# Designing a minibinder for the fimbrin-3 CH domain

The target is a calponin-homology (CH) domain of fimbrin-3 from Arabidopsis thaliana.

Target sequence: QSEKGSFVLHINRYLGDDPFLKQFLPLDPDSNDLYELVKDGVLLCKLINIAVPGTIDERAINTKRVLNPWERNENHTLCLNSAKAVGCSVVNIGTQDLAEGRPHLVLGLISQLIKIQL

Starting minibinder, 89 residues: GLKERWEEFEEEIEEHMEKAEKIIKKKGVKVASIVNLNGDKYELEVVVKVENKKGGKLSKKEAKEIFEEEIEPLVEKYKELMKEYKKLQ

This is the structural model for those sequences.
Amino acid sequence: QSEKGSFVLHINRYLGDDPFLKQFLPLDPDSNDLYELVKDGVLLCKLINIAVPGTIDERAINTKRVLNPWERNENHTLCLNSAKAVGCSVVNIGTQDLAEGRPHLVLGLISQLIKIQL
Amino acid sequence: GLKERWEEFEEEIEEHMEKAEKIIKKKGVKVASIVNLNGDKYELEVVVKVENKKGGKLSKKEAKEIFEEEIEPLVEKYKELMKEYKKLQ
């Protein structure tokens, strides 16, 4: 079972009832769905709140039908700042990397968040 | 500027989506979501996910007409605006 696949199953389990994300879940662990869904920044921000409840005020996350590039960048900035605050190493990750859904960087961040969640 | 053009486009998106949803609902089909399935960078691909309610259905021809009339112009505008955004990056 791949590392990506296990992360997808984790996300489906813990975020499957999220009011915004449920329309996109479950993700297919054998596809690129994970890397597509992370591009607007909502998934990762919500995953941080799963790892450490209350870290991000849900109202600060831009969640609407179509997010423009500036709103996506705001989500990614919020994600990286919050991930750093809860103990993730993000020195090698920029907002553009997340906006592009770069697999290695996305998986590395998710791995750290799951580890923090316990 | 470009950000103002995006804001105007967002209003256009909502108008066209409401028209599309109204047409689909009149056919007895429930609109579940619109999902961006184009994963290459910031491209928008608007896909109407429909759930049949009892007895309702869209034909392929009807779905194509709704897409061409209400969705395709949005896709073209999105691509145009994304080209301009990328020039600023």

Every structure and outcome here is a computed prediction, with nothing measured in a laboratory.

## Binder helices and strands facing the target

The first variant is M17Q. Binder Met17, in helix 1, rests against target Arg65. Predicted affinity is far lower than that of the starting design, which remains the running best. No reliable pose emerges, so the reason is a guess: a polar amide may substitute poorly for methionine's nonpolar chain.

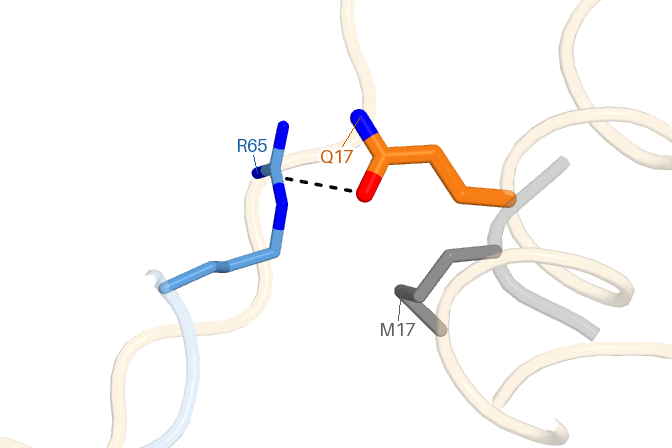
M17Q beside target Arg65, with the old side chain in gray, the new one in orange and target residues in blue. Here and below, any dashes link polar atoms that lie close in one sampled model; the description keeps to bonds found in a majority of the models.

N36H changes binder Asn36, a strand 1 residue with no consistent target contact. Set against the running best, this variant is a weaker binder in the prediction. Its placement on the target is uncertain, and the contacts offer no explanation.

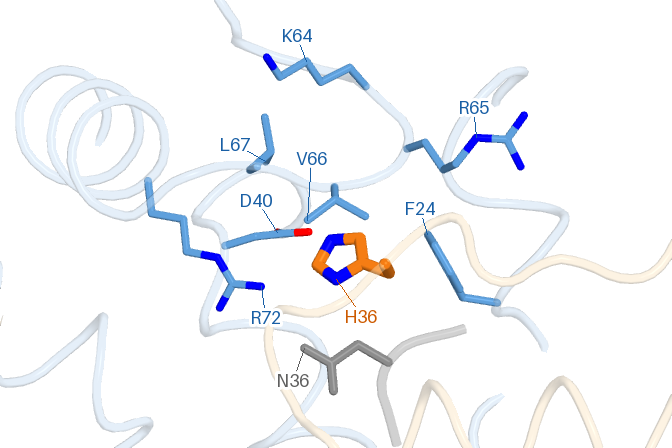
N36H laid onto the earlier pose, near target Phe24, Asp40, Arg65 and Arg72.

Y85M replaces binder Tyr85, which reaches from helix 2 to target Pro69 and Trp70. The swap greatly weakens predicted binding and leaves no dependable pose. A flat aromatic ring probably fits those two target rings better than a flexible methionine does.

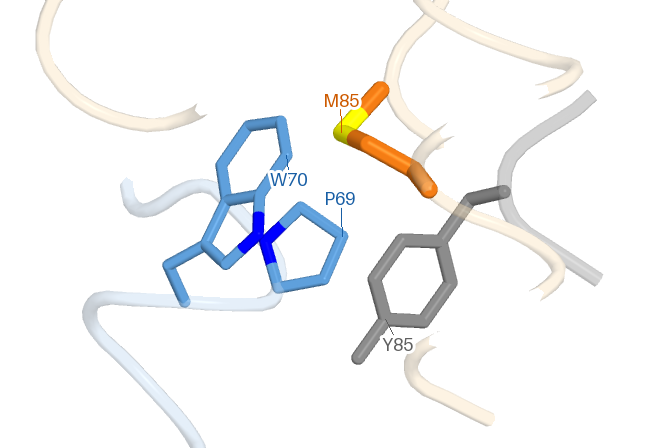
Y85M with target Pro69 and Trp70.

I34K alters binder Ile34, in strand 1, which has no lasting contact with the target. In summary, the prediction is a large improvement, and this variant becomes the running best. Lys34 forms a salt bridge with target Asp40 and lies against Phe24 and Arg65. The binder also repositions, bringing its Glu10 against target Val66 and Asn68, and its Ala32 against target Gln23. Lysine likely suits this site because its hydrocarbon stem can cover a ring while its charged tip reaches a carboxylate.

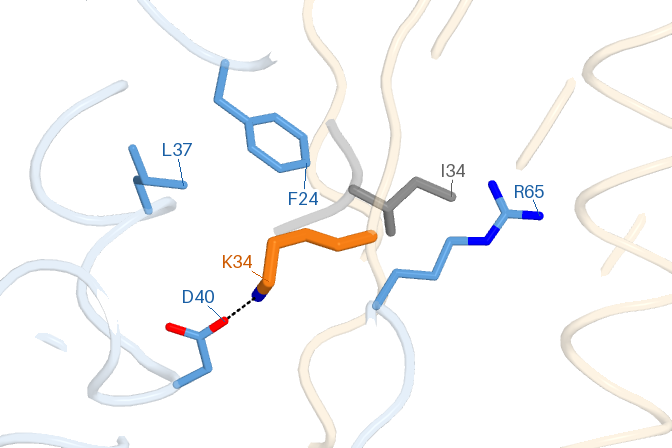
I34K with target Phe24, Leu37, Asp40 and Arg65, the old binder laid onto the new pose.

The next variant combines K34Q and K49Y. Binder Lys34 pairs with target Asp40, while binder Lys49, in strand 2, lies along target Phe24, Leu25 and Pro26. What the pair does is sharply reduce predicted binding. Gln34 hydrogen-bonds to target Asp40, Tyr49 touches target Phe24, Asp33 and Leu37, and both bond to the backbone of that leucine. Elsewhere some contacts form and others break, including the hydrogen bond from binder Asp40 to target Gln96. Losing the salt bridge may be costly, but the two swaps cannot be judged separately.

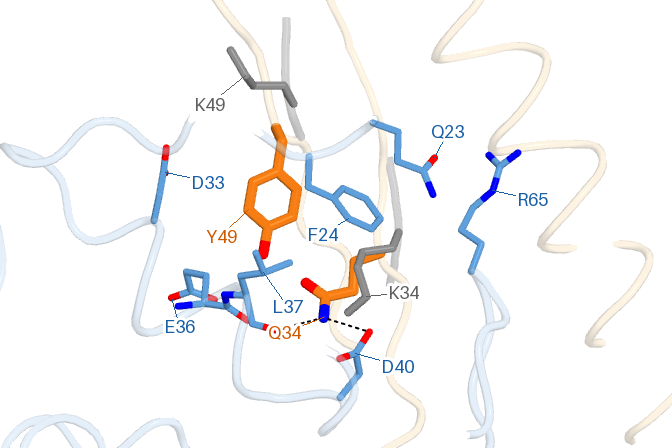
K34Q and K49Y among target residues including Phe24, Asp33, Leu37 and Asp40.

## Along the target's Arg65 loop and Phe24 patch

L37W enlarges binder Leu37, a strand 1 residue that touches target Asn68 and hydrogen-bonds through its backbone to target Arg72. The sequence containing L37W is predicted to bind about as tightly as the running best, so leucine stays. Trp37 keeps both contacts, adds packing against target Leu67 and Arg72, and bonds to the Leu67 backbone. There seems to be room for a large ring, although extra contacts need not bring a net gain.

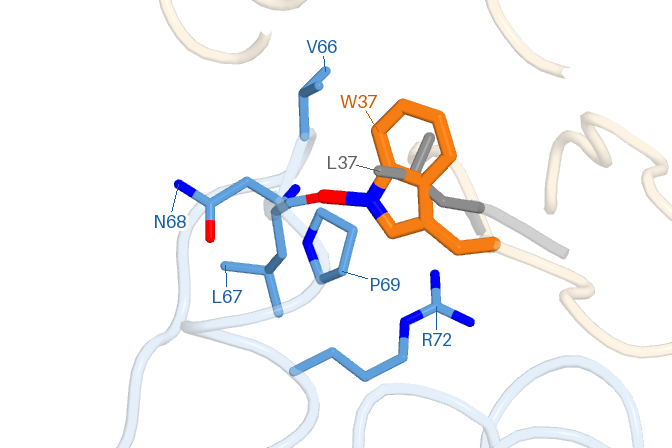
L37W with target Val66, Leu67, Asn68, Pro69 and Arg72.

V35S and K49E come together. Binder Val35, in strand 1, shares a main-chain hydrogen bond with target Arg65 and leans on Val66, while binder Lys49 covers target Phe24 through Pro26. Computed affinity is far lower than for the running best. Neither new residue holds a target contact, and the binder moves, losing the Glu10 and Ala32 packing that arrived with I34K. Either swap could be responsible, since each disturbs a separate attachment point.

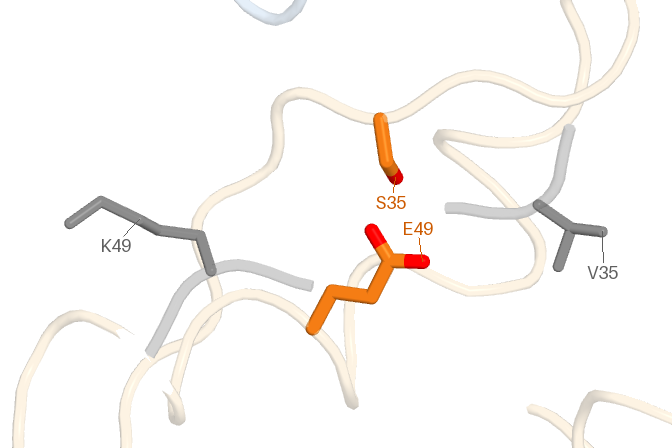
V35S and K49E, the old binder laid onto the new pose, with no target residue near enough to draw.

V35G acts alone, removing the binder side chain that meets target Val66. Compared with the running best, the variant is expected to be a much weaker binder. Gly35 only grazes target Arg65 and Val66. In the altered pose, binder Met17 meets target Arg65 and binder Asn36 meets target Phe24, but the Glu10 and Ala32 packing disappears again. Valine favors an extended strand, so it probably helps hold the backbone in position for bonding, which flexible glycine would do poorly.

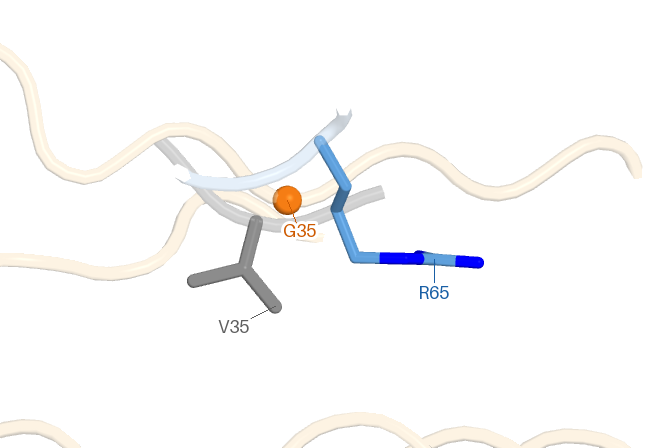
V35G beside target Arg65, the old binder laid onto the new pose.

V35E with L37W changes both the binder valine beside target Arg65 and Val66 and the binder leucine beside target Asn68 and Arg72. The combination severely weakens modelled binding, and the complex has no well-defined arrangement. Because L37W alone is about neutral, suspicion falls on Glu35, which puts a charge where a nonpolar contact had been.

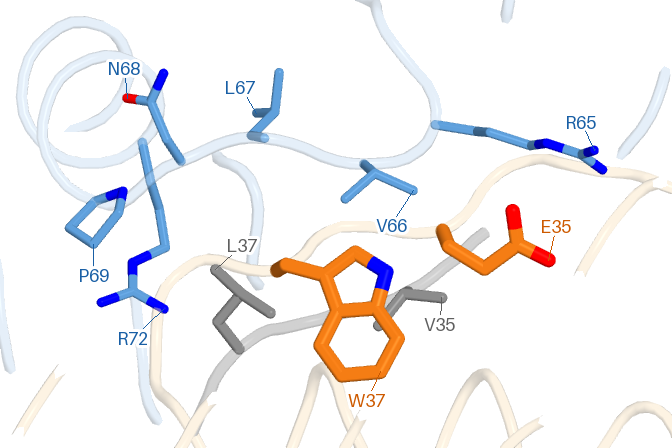
V35E and L37W laid onto the earlier pose, with target Arg65 through Pro69 and Arg72.

M17Q now appears in the background carrying Lys34, where binder Met17 only brushes target Arg65. The predicted result is a large setback, again without a trustworthy pose. So faint a contact hardly explains the loss. Methionine may instead support the binder's own fold, a reading that fits both backgrounds.

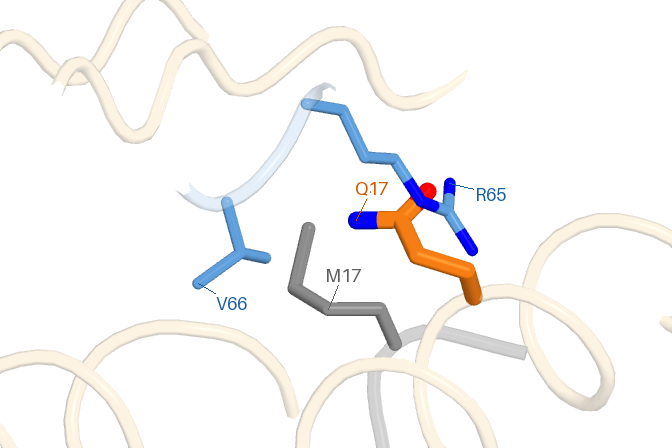
M17Q laid onto the earlier pose, beside target Arg65 and Val66.

K49H swaps the binder lysine that stretches across target Phe24, Leu25 and Pro26. Its effect is to reduce predicted binding steeply. The variant cannot be placed with any certainty. Histidine is shorter, stiffer and mostly uncharged, so it may be unable to follow this surface as lysine does.

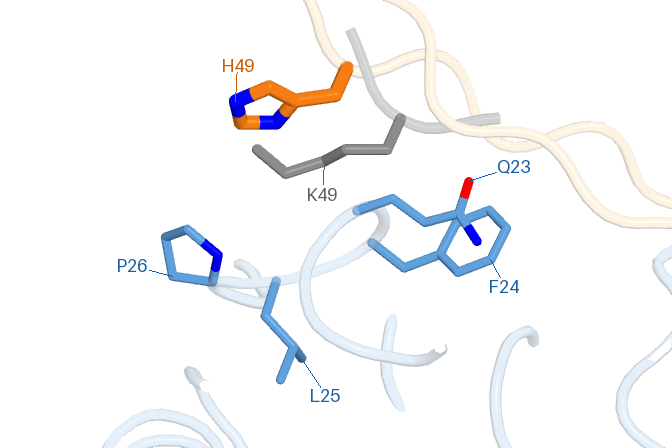
K49H laid onto the earlier pose, with target Gln23, Phe24, Leu25 and Pro26.

L37F puts a phenyl ring in place of binder Leu37, the neighbor of target Asn68 and Arg72. This sequence is modelled as binding more loosely than the running best. Phe37 retains the backbone bond to Arg72 but settles against target Val66 and Leu67, leaving Asn68. Leucine and tryptophan both touch Asn68, which suggests that where the side chain lies matters more than its size.

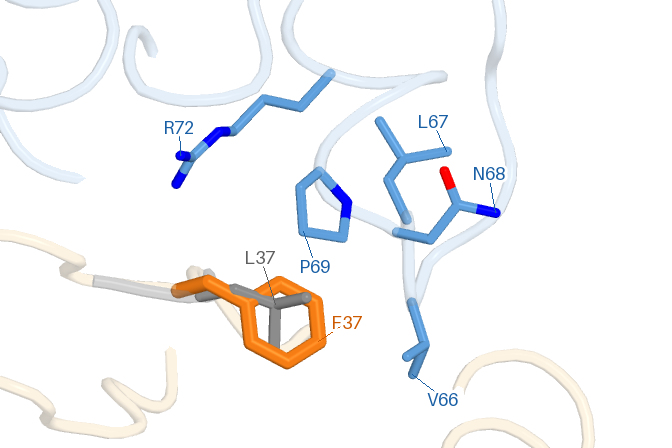
L37F with target Val66, Leu67, Asn68, Pro69 and Arg72.

V35K introduces a long, positive side chain at the binder valine that adjoins target Arg65 and Val66. Predicted affinity falls far below that of the running best. Lys35 finds a salt bridge with target Asp33, but the binder is displaced and loses the Glu10 and Ala32 packing. The new charge pair apparently cannot make up for the strand's lost hold on the loop.

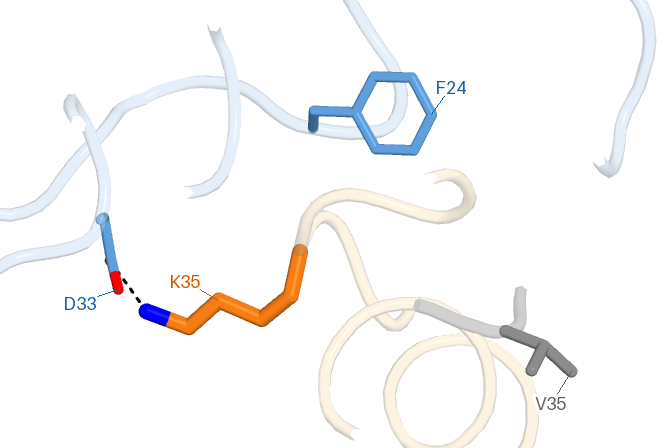
V35K with target Phe24 and Asp33, the old binder laid onto the new pose.

K34L replaces the binder lysine that touches target Phe24 and Arg65 and pairs with Asp40. Set against the running best, it is predicted to be a far weaker binder. Leu34 makes no stable contact, and the pose changes, with binder Asn36 now against target Phe24 and the Glu10 and Ala32 packing gone. Neither isoleucine nor leucine engages the target here, so lysine's reach and charge are the likely advantage.

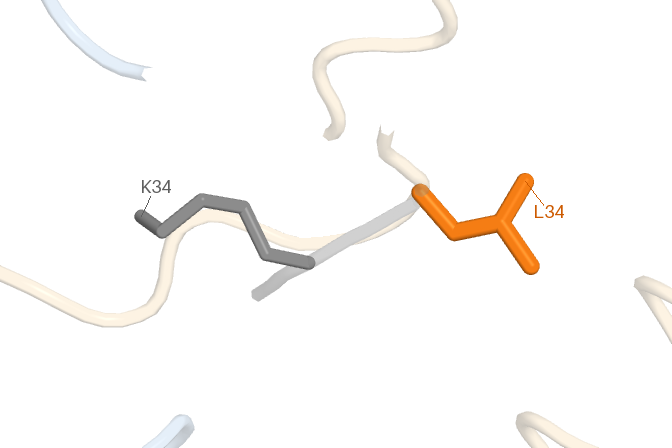
K34L, the old binder laid onto the new pose, with no target residue near enough to draw.

S33V changes binder Ser33, in strand 1, which hydrogen-bonds to target Arg65. The swap greatly weakens computed binding, and no convincing pose is found. Valine has no hydroxyl to accept a bond from arginine, and its branched shape may also crowd the site.

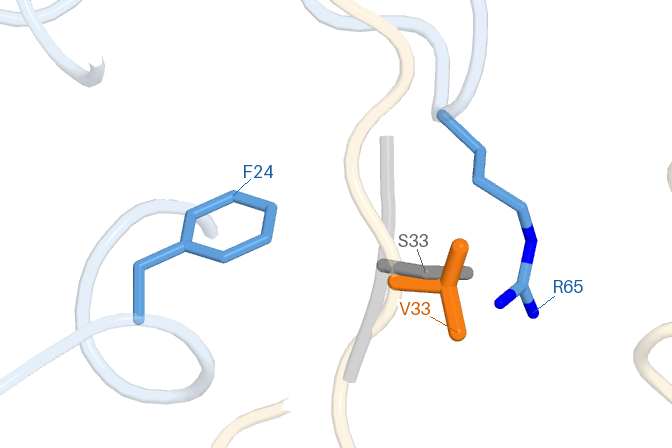
S33V with target Phe24 and Arg65.

## The interface periphery and target Trp70

K53L and E69K alter a binder loop and helix 2, respectively, and neither original residue keeps contact with the target. In summary, the prediction is an improvement, and both swaps join I34K in the running best. The new residues also lack regular target partners, so contacts do not explain the gain. An effect on the binder's fold or overall charge is possible, and neither swap can be credited alone.

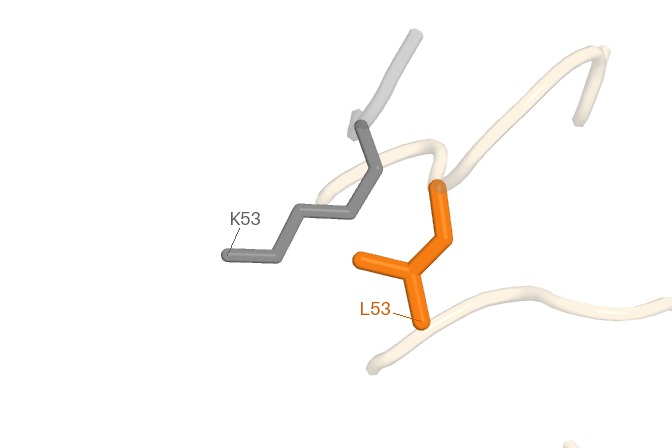
K53L, with no target residue near enough to draw.

W6F trims binder Trp6, in helix 1, whose ring sits against target Trp70. What it does is boost predicted binding, and it is carried into the running best. Phe6 still meets Trp70, while binder Glu14 loses its salt bridge with target Arg65. The smaller ring may fit more comfortably, although the contacts do not establish why it helps.

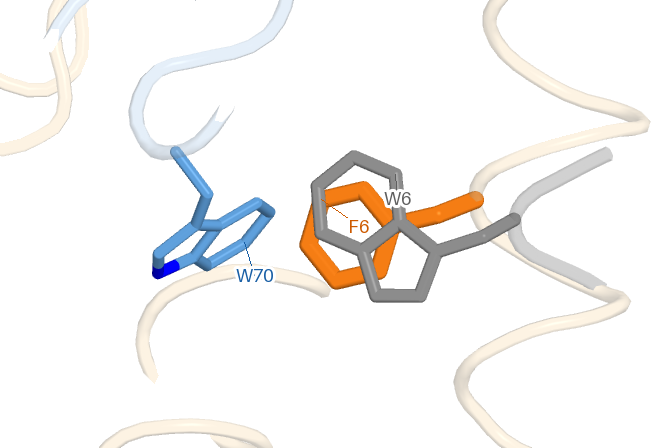
W6F beside target Trp70.

## The side chain of target Arg65

S33E places a carboxylate at binder Ser33, which now bonds to target Arg65 through both backbone and side chain. The sequence containing S33E is expected to bind more loosely than the running best, so serine stays. Glu33 trades those hydrogen bonds for a salt bridge with Arg65, and binder Val47 gains contact with target Glu36. Taken with S33V, this suggests that the site prefers a small polar residue, even over one with a complementary charge.

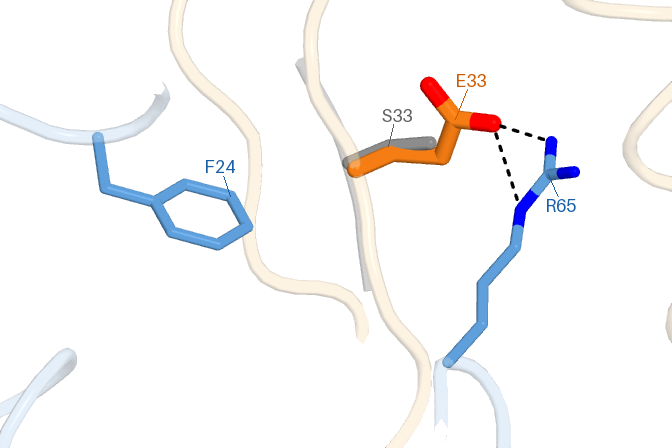
S33E with target Phe24 and Arg65.

## The whole interface

The best design overall carries W6F, I34K, K53L and E69K. It is predicted to bind far better than the starting design, with a confidently modelled interface.

Final sequence: GLKERFEEFEEEIEEHMEKAEKIIKKKGVKVASKVNLNGDKYELEVVVKVENLKGGKLSKKEAKEIFEKEIEPLVEKYKELMKEYKKLQ

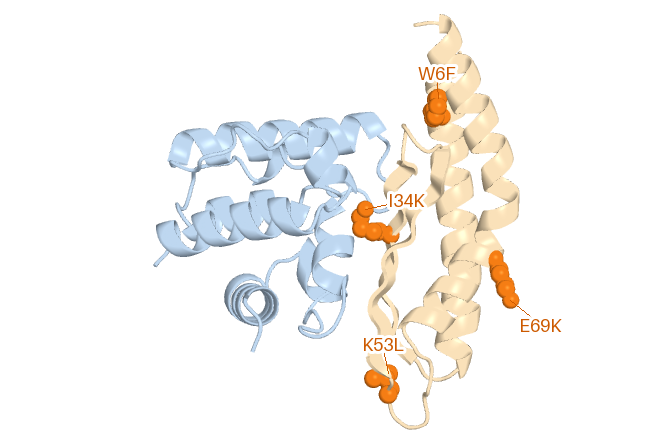
The final complex, with the target in pale blue, the binder in pale orange and the side chains that differ from the start as orange spheres.

The predictions favor a binder whose strand 1 runs along the target's Arg65 loop. Binder position 33 calls for a small hydrogen-bonding side chain, and position 34 for a lysine that crosses target Phe20 and Phe24 and pairs with Asp40. Valine is preferred at binder position 35, where the main chain bonds to target Arg65 and Leu67. At binder position 37, leucine or tryptophan maintains contact with target Asn68.

Around that strand, the modelled interface uses aromatic rings, binder Phe6 and Tyr85, against target Trp70, and the long chain of binder Lys49 over target Phe24 through Pro26. Salt bridges join binder Glu10, Glu21 and Glu45 to target Lys64, Arg65 and Arg72, respectively, and binder Lys60 and Lys64 to the target's acidic Asp33 and Glu36 patch. No variant tests those bridges directly.

The predictions argue against glycine or a charge at binder position 35, a purely nonpolar residue at 34, valine or glutamate at 33, phenylalanine at 37, histidine at 49 and methionine at 85. They also favor keeping binder Met17 and Asn36, although contacts do not show why. Above all, they discourage swaps that dislodge strand 1 from the target loop, even when new contacts form elsewhere.